Engineer: The target is a WYL domain-containing protein from Bacteroidota: MSTTYTPVDQDIMEYLEAEKNSLSTRVFYFGTGTELKEIKGKVTDLERKNSYEYYLKFDSGNEVRIDRIISYNLKPGPAYDEYDAYGLQCLTCQAGYDF

The starting nanobody, numbered sequentially, is: QVQLQESGGGLVQPGGSLRLSCAASGRSFIIGRMSWFRQAPGKEREFVATADFFRDTTFYADSVQGRFTVSRDNAKNTVYLQMNSLKPEDTAVYYCAIGVLEVGRPPGAYWGQGTQVTVSS

Folding the sequences together gives this model.
Amino acid sequence: MSTTYTPVDQDIMEYLEAEKNSLSTRVFYFGTGTELKEIKGKVTDLERKNSYEYYLKFDSGNEVRIDRIISYNLKPGPAYDEYDAYGLQCLTCQAGYDF
Amino acid sequence: QVQLQESGGGLVQPGGSLRLSCAASGRSFIIGRMSWFRQAPGKEREFVATADFFRDTTFYADSVQGRFTVSRDNAKNTVYLQMNSLKPEDTAVYYCAIGVLEVGRPPGAYWGQGTQVTVSS
Repeated sequence: MSTTYTPVDQDIMEYLEAEKNSLSTRVFYFGTGTELKEIKGKVTDLERKNSYEYYLKFDSGNEVRIDRIISYNLKPGPAYDEYDAYGLQCLTCQAGYDF
Repeated sequence: QVQLQESGGGLVQPGGSLRLSCAASGRSFIIGRMSWFRQAPGKEREFVATADFFRDTTFYADSVQGRFTVSRDNAKNTVYLQMNSLKPEDTAVYYCAIGVLEVGRPPGAYWGQGTQVTVSS
């Protein structure tokens, strides 16, 4: 199930674009629904598509919509809080406790 | 599949210190938050500590605040619980737990098998 694009803060877009300076970037992101996906490679561009949708581009030709990025090289991405909330929900359910 | 292994437990005198380790292994997973729980004989499992290493936030149960500290070694997918000023009431099996999204699986919490901590004079 696709999600509506959520605008990403300018500061975070700058951090993502700076990955062009890294030799390699490991990105975890949401695919369909809560499906976790992973890509590792050389970031080549931060490309705007449509009105305000941005994609992180890799030398493999693959691309990732940036609002769905959970983490990039162990730094929090725009979707990290969503991922963390799912993790906390699972832990609370199985443990029977609330923090 | 993600697996967690606790270590570092043992027998220690009151006032002593121990450092527990929680090592994570597996393919294609993310650890951003890790939690410690403990269970004493005849008691229900209780929360000890949680840390979000991406946001650099921590939260501790009142009973351990100021005595226990969570940290990690980024190079080894290992997190630590430093326990200082240990008391007999800290005696328990300690578990680490991670809520993770694992590629190709539904969301779930993952628990280690536990490590025994015994504080006695």

Analyst: Every structure and binding change here is a computed prediction, not a measurement.

Engineer: The first trial combines R33S and G99S. In CDR1, Arg33 forms a salt bridge with target Asp84 and rests against Leu88; in CDR3, Gly99 grazes target Tyr83 and Gly87. Better, worse or a tie?

Analyst: Predicted worse, with no reliable pose. Serine cannot replace arginine's charge or reach, a plausible cause, though G99S may contribute. The start remains the incumbent.

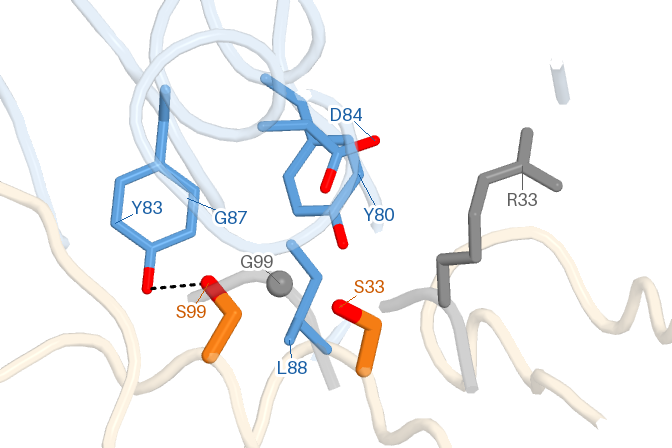
R33S and G99S near target Tyr83, Asp84 and Leu88, with old side chains gray, new ones orange and target residues blue. Dashes in these pictures mark polar contacts in a single prediction; some don't hold up in repeat predictions, and the text doesn't count them.

Engineer: Tell me if S28H, R33H and F54W compromise binding. Besides Arg33's bridge, they affect CDR1 Ser28, hydrogen-bonded to target Glu38, and CDR2 Phe54, lying against target Ser71, Leu74, Pro76 and Tyr80.

Analyst: Yes, predicted binding suffers, and the pose is uncertain. Shorter, mostly neutral histidine probably substitutes poorly for arginine, and tryptophan may fit badly.

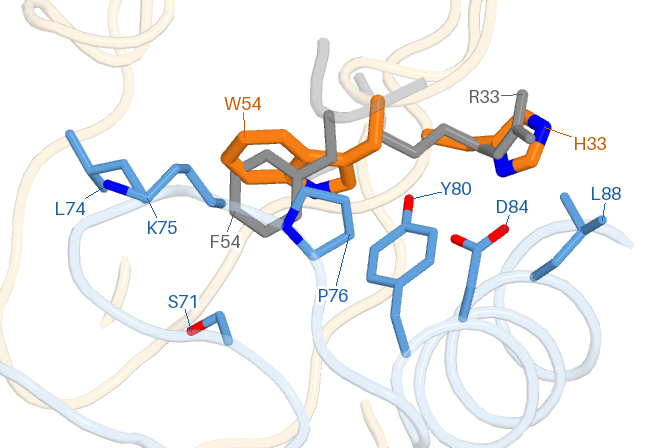
F54W and R33H near target Leu74, Pro76, Tyr80 and Asp84.

Engineer: What is expected of S28G, F29G and S35R in CDR1? Ser28 bonds to target Glu38, Phe29 brushes target Phe28, and Ser35 brushes target Leu91 and Phe99.

Analyst: Probably diminished binding. Neither glycine keeps a steady contact. Arg35 reaches target Asp84 and Leu88, while binder Arg33 loses Leu88, so the arginines may compete. The glycines could also loosen the loop.

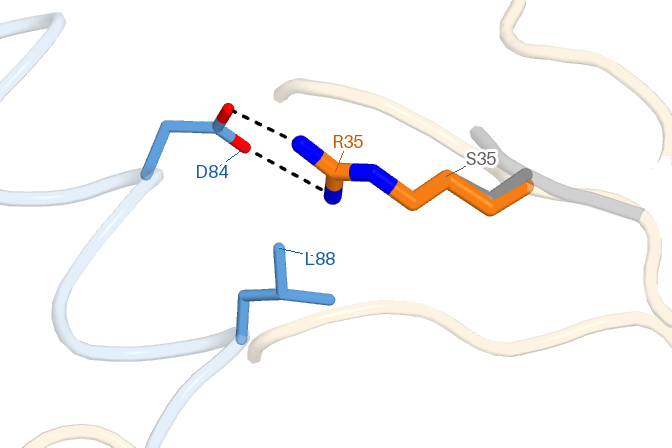
S35R near target Asp84 and Leu88, with the old binder overlaid on the new pose.

Engineer: Is the binder improved by S28N and I31M? Ser28 has its bond to target Glu38, while CDR1 Ile31 has no lasting contact.

Analyst: It appears not; the prediction hardly changes. Asn28 only skims target Arg26 and Glu38, and Met31 stays uninvolved. That hydrogen bond seems dispensable.

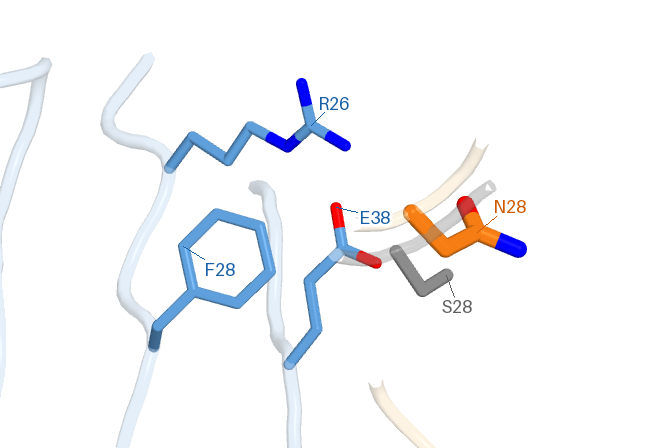
S28N near target Arg26, Phe28 and Glu38.

Engineer: Would S28H and V103F compromise the hold? Ser28 still bonds to target Glu38, and CDR3 Val103 leans on target Leu36.

Analyst: Unlikely; the predicted hold stays about the same. Both new rings graze target Leu36, and His28 also grazes Glu38. Extra bulk apparently finds little to grip here.

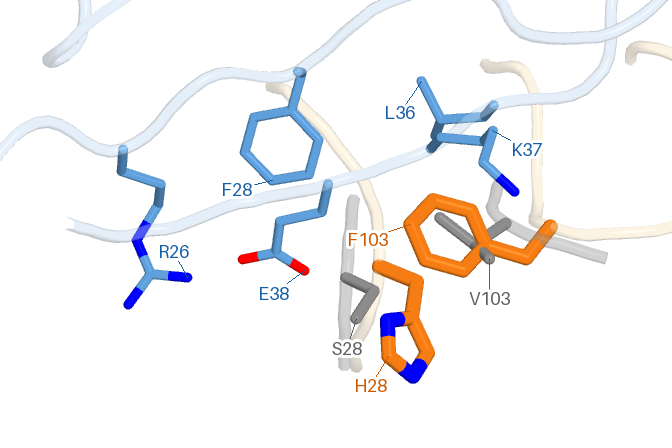
V103F and S28H near target Leu36, Lys37 and Glu38.

Engineer: Classify D52E with F54Y. In CDR2, Asp52 lies against target Tyr80 and hydrogen-bonds to it, close to Asp84. Phe54 covers the target's Ser71, Leu74, Pro76 and Tyr80 patch.

Analyst: Worse, by prediction. Glu52 keeps the same contacts, including the like-charge approach to target Asp84, while Tyr54 loses Ser71. A longer acid leaves the likely repulsion unresolved, and a hydroxyl may suit this largely nonpolar patch poorly.

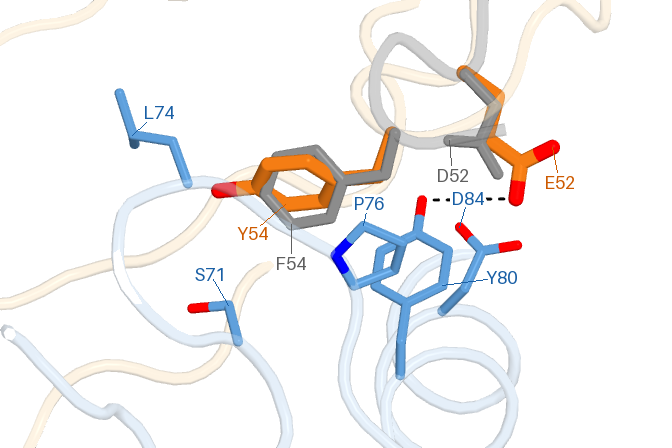
F54Y and D52E near target Ser71, Tyr80 and Asp84.

Engineer: Do S35E, L101F and G108V compromise binding? Ser35 skims target Leu91 and Phe99. In CDR3, Leu101 nestles against target Phe30, Leu36 and Tyr83, and Gly108 brushes target Cys90.

Analyst: Yes, binding is predicted to weaken, and no pose is dependable. A charge beside nonpolar residues or crowding in CDR3 could be responsible.

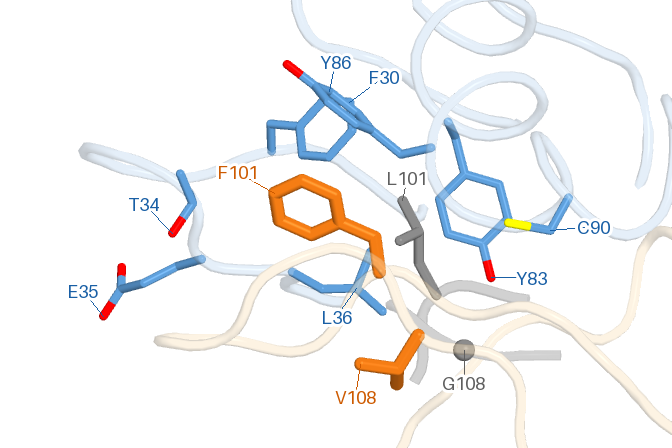
L101F and G108V near target Phe30, Leu36, Tyr83 and Cys90.

Engineer: What should I expect from F54W and A97L? Phe54 occupies its patch around target Leu74, and Ala97, at the base of CDR3, just reaches target Leu91.

Analyst: Probably weaker binding. Trp54 loses target Leu74. Leu97 only grazes target Cys90 and Leu91, while binder Ala109 and Trp111 both lose Leu91. The added bulk may displace useful neighbours.

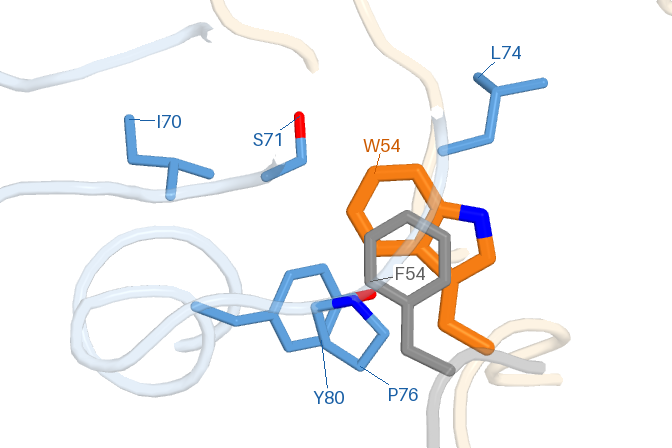
F54W near target Ser71, Leu74, Pro76 and Tyr80.

Engineer: Do F54I and V100L improve the binder? Phe54 meets target Ser71, Leu74, Pro76 and Tyr80; CDR3 Val100 lightly touches target Tyr83.

Analyst: It appears so in the prediction, and this becomes the incumbent. Ile54 trades target Ser71 for Lys75 and keeps the rest, while Leu100 still only brushes Tyr83. Isoleucine's compact, branched shape may fit better than a ring, though the substitutions aren't separated.

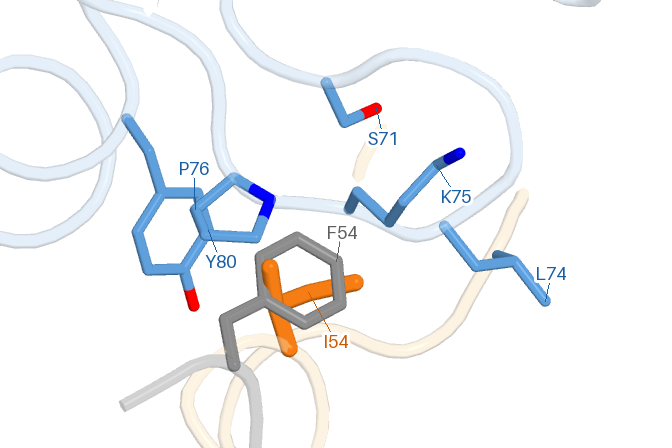
F54I near target Leu74, Lys75, Pro76 and Tyr80.

Engineer: Would R55L, G104L and P107D loosen the hold? CDR2 Arg55 lies along target Pro76 and Tyr80 and pairs with Asp81. In CDR3, Gly104 skims target Leu36 and Pro107 rests on target Tyr86.

Analyst: Yes, the predicted hold is far weaker, with no trustworthy pose. Leucine cannot form the salt bridge, and replacing glycine and proline may reshape CDR3.

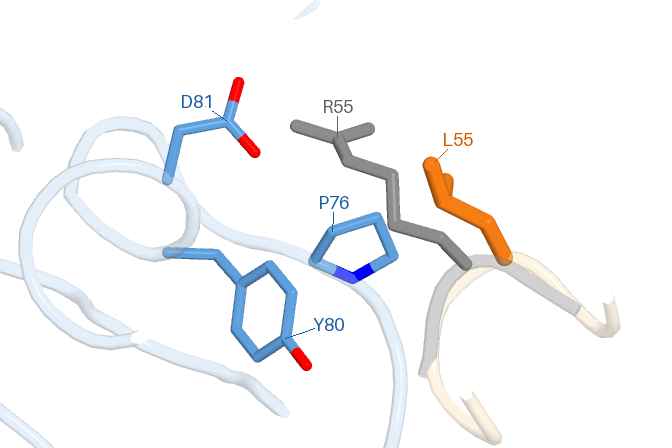
R55L near target Pro76, Tyr80 and Asp81, with the variant overlaid on the earlier pose.

Engineer: Better, worse or tied for R33V with I54L? Arg33 holds target Asp84 and Leu88; Ile54 contacts target Leu74, Lys75, Pro76 and Tyr80.

Analyst: Predicted worse. Leu54 keeps those partners, but Val33 makes only glancing contacts. The missing salt bridge is the likelier cause, and a new backbone bond from binder Gly99 to target Tyr83 doesn't compensate.

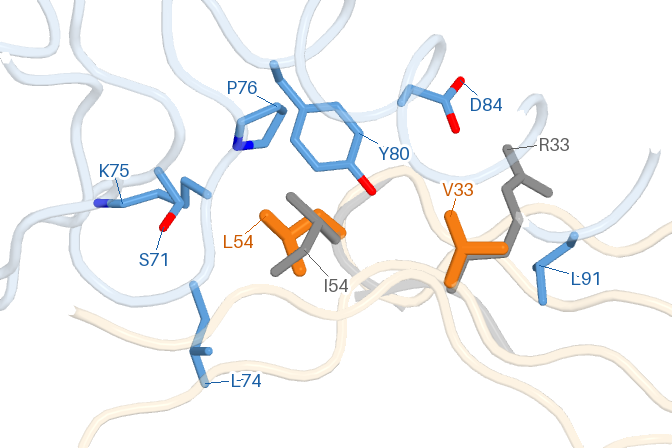
I54L and R33V near target Leu74, Tyr80 and Asp84.

Engineer: Tell me whether G32T, D52N and A109V compromise binding. CDR1 Gly32 grazes target Tyr80, Asp52 bonds to that tyrosine near target Asp84, and CDR3 Ala109 touches target Leu91.

Analyst: They don't; predicted binding strengthens, so all three join the incumbent. Thr32 settles against target Tyr80 and Tyr83, Asn52 keeps its hydrogen bond without the charge, and Val109 adds target Gly87. Fuller packing and less repulsion could both help.

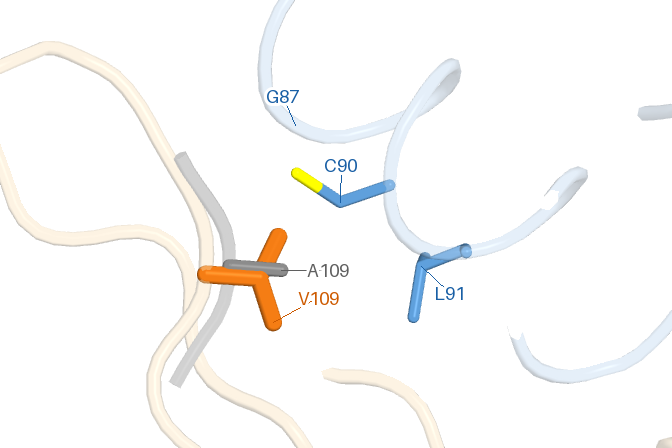
A109V near target Gly87, Cys90 and Leu91.

Engineer: What is the outlook for R55Y, L101V and V103W? Arg55 bridges to target Asp81. Leu101 now contacts target Phe28, Leu36, Ile70 and Tyr83, with a backbone bond to Tyr83, and Val103 lies against target Lys37 and Glu38.

Analyst: Probably diminished binding. The pose shifts: Val101 meets target Tyr86 instead, and Trp103 moves to target Gly33 and Thr34. Tyr55 offers target Asp81 a hydrogen bond in place of the bridge. Valine may be too short to anchor CDR3.

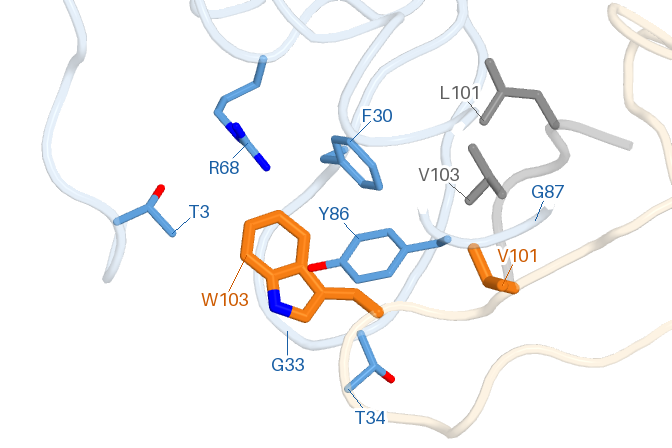
L101V and V103W near target Gly33, Thr34 and Tyr86, with the old binder overlaid on the new pose.

Engineer: Is the binder improved by T32S and I54L? Thr32 rests against target Tyr80 and Tyr83, and Ile54 against target Leu74, Lys75, Pro76 and Tyr80.

Analyst: It appears not; predicted binding worsens. Ser32 hydrogen-bonds to target Tyr83 but gives up the packing, and Leu54 loses target Lys75. Threonine's methyl group may matter, as may isoleucine's shape.

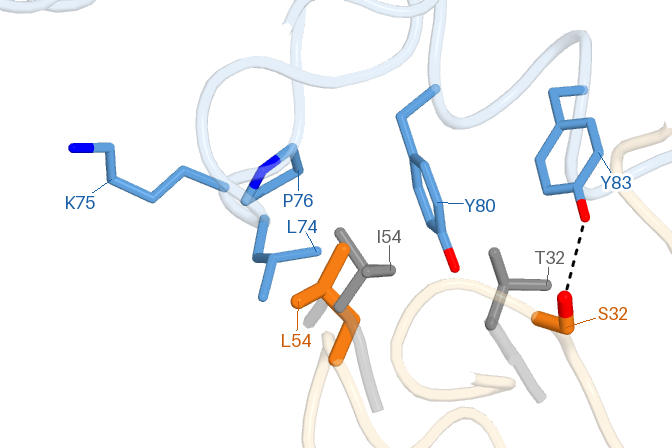
I54L and T32S near target Lys75, Tyr80 and Tyr83.

Engineer: Would T32P and R33W compromise the hold? Thr32 touches target Tyr80 and Tyr83, and Arg33 engages target Asp84 and Leu88.

Analyst: Yes, the prediction is far worse. Pro32 retains both tyrosines, but Trp33 exchanges its partners for target Gly87. That again implicates the salt bridge, although proline could also strain the loop.

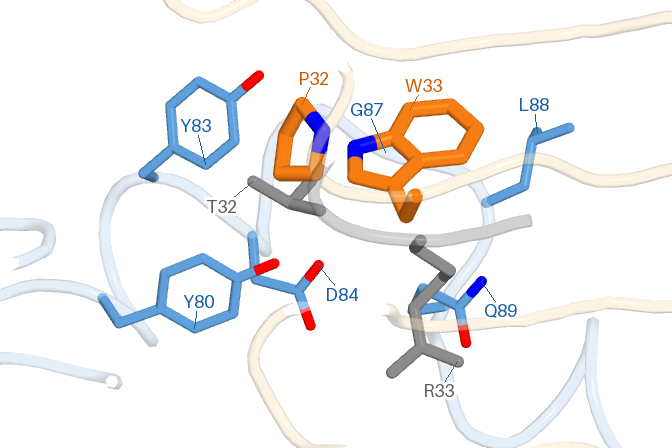
R33W and T32P near target Tyr83, Asp84 and Gly87.

Engineer: Classify N52I with F59R. Asn52 sits against target Tyr80 and bonds to it; CDR2 Phe59 skims target Tyr97.

Analyst: Predicted far worse. Ile52 loses the hydrogen bond and only brushes target Tyr80 and Phe99, while Arg59 gains a salt bridge and hydrogen bond with target Asp98. Position 52 probably needs a polar group, and a new bridge elsewhere is no guarantee of improvement.

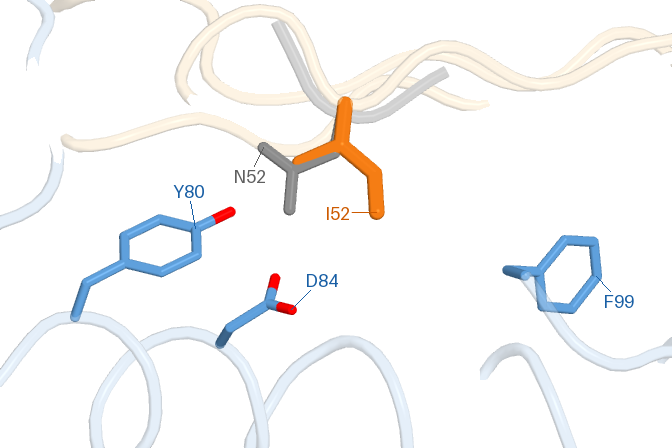
N52I near target Tyr80, Asp84 and Phe99.

Engineer: Do M34A and G108P compromise binding? CDR1 Met34 has no steady target contact, and Gly108 grazes target Tyr83, Tyr86 and Gly87.

Analyst: No, predicted binding strengthens, making this the incumbent. Pro108 fits against target Tyr86 and Cys90, and binder Gly104 gains a backbone-to-backbone bond with target Leu36. Proline may both fill space and stiffen CDR3. Ala34 makes no steady contact, so its contribution is unclear.

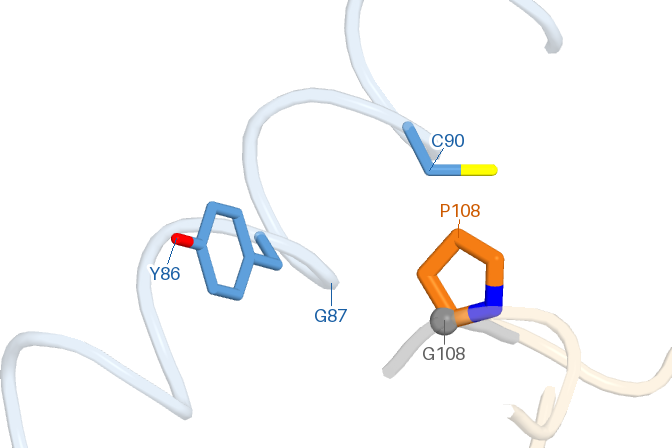
G108P near target Tyr86, Gly87 and Cys90.

Engineer: What is expected of T32K and R105M? Thr32 touches target Tyr80 and Tyr83, now hydrogen-bonding to Tyr83, and CDR3 Arg105 lies against target Glu35.

Analyst: Probably reduced binding. Lys32 forms a salt bridge with target Asp84 but loses Tyr80 and the hydrogen bond, while Met105 moves to target Thr34. Asp84 already has binder Arg33 as a partner, so another positive charge may add little.

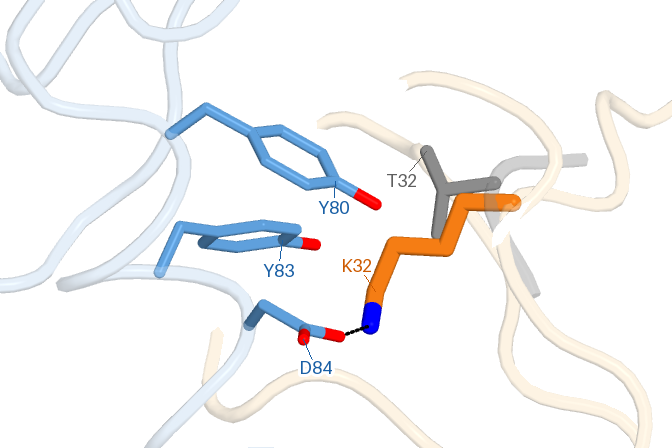
T32K near target Tyr80, Tyr83 and Asp84.

Engineer: Do I30F, L101I and R105K improve the binder? CDR1 Ile30 contacts target Arg26, Phe28 and Leu74; Leu101 contacts target Phe28, Ile70 and Tyr83; Arg105 adjoins target Glu35.

Analyst: It appears not; predicted binding is far worse. Of those target partners, the new phenylalanine keeps only Leu74, and Ile101 loses Ile70. Lys105 merely grazes target Leu36. Even conservative substitutions seem to disrupt a fit that depends on shape.

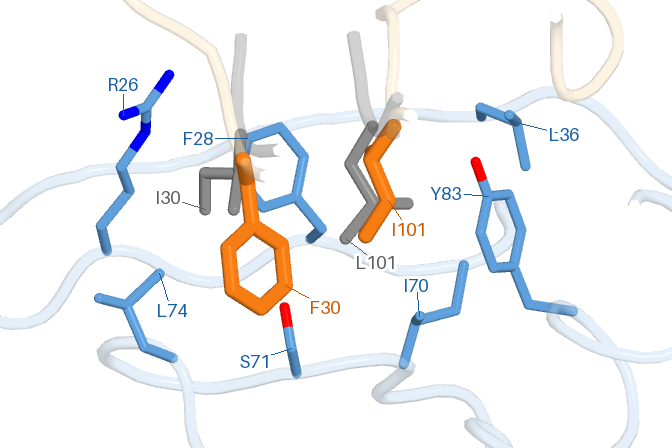
L101I and I30F near target Arg26, Phe28, Ile70 and Leu74.

Engineer: Which design is best overall?

Analyst: The incumbent carrying G32T, M34A, D52N, F54I, V100L, G108P and A109V. It has a confident modelled interface and is predicted to bind far better than the start: QVQLQESGGGLVQPGGSLRLSCAASGRSFIITRASWFRQAPGKEREFVATANFIRDTTFYADSVQGRFTVSRDNAKNTVYLQMNSLKPEDTAVYYCAIGLLEVGRPPPVYWGQGTQVTVSS

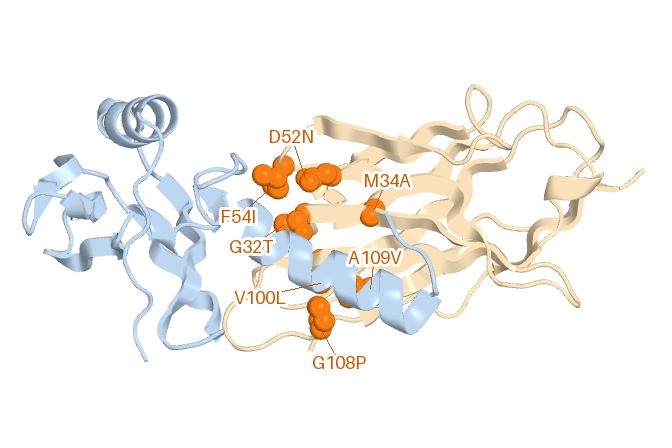
The final complex, with the target pale blue, the binder pale orange and changed side chains as orange spheres.

Engineer: What does this target want from a binder?

Analyst: The predictions favor close complementarity along the target's helical surface from Tyr80 to Ala95, though substitutions came in groups, so individual preferences are inferred. Binder Arg33 and Arg55 supply positive partners for target Asp84 and Asp81. Target Tyr80 suits a neutral hydrogen-bonding residue at binder position 52 and, together with Tyr83, a small threonine at 32.

Nonpolar shape matters too. The favored binder residues are Ile54 against target Leu74 to Pro76, Ile30 and Leu101 around target Phe28, and Pro108 and Val109 along target Tyr86 to Leu91. Framework Phe37, Phe47 and Trp111 cover the stretch from target Leu91 to Phe99, while binder position 28 looks tolerant.

The predictions argue against removing either bridging arginine, keeping an acid at binder position 52, enlarging the ring at 54, reshaping Leu101, or adding salt bridges at the expense of existing packing and hydrogen bonds.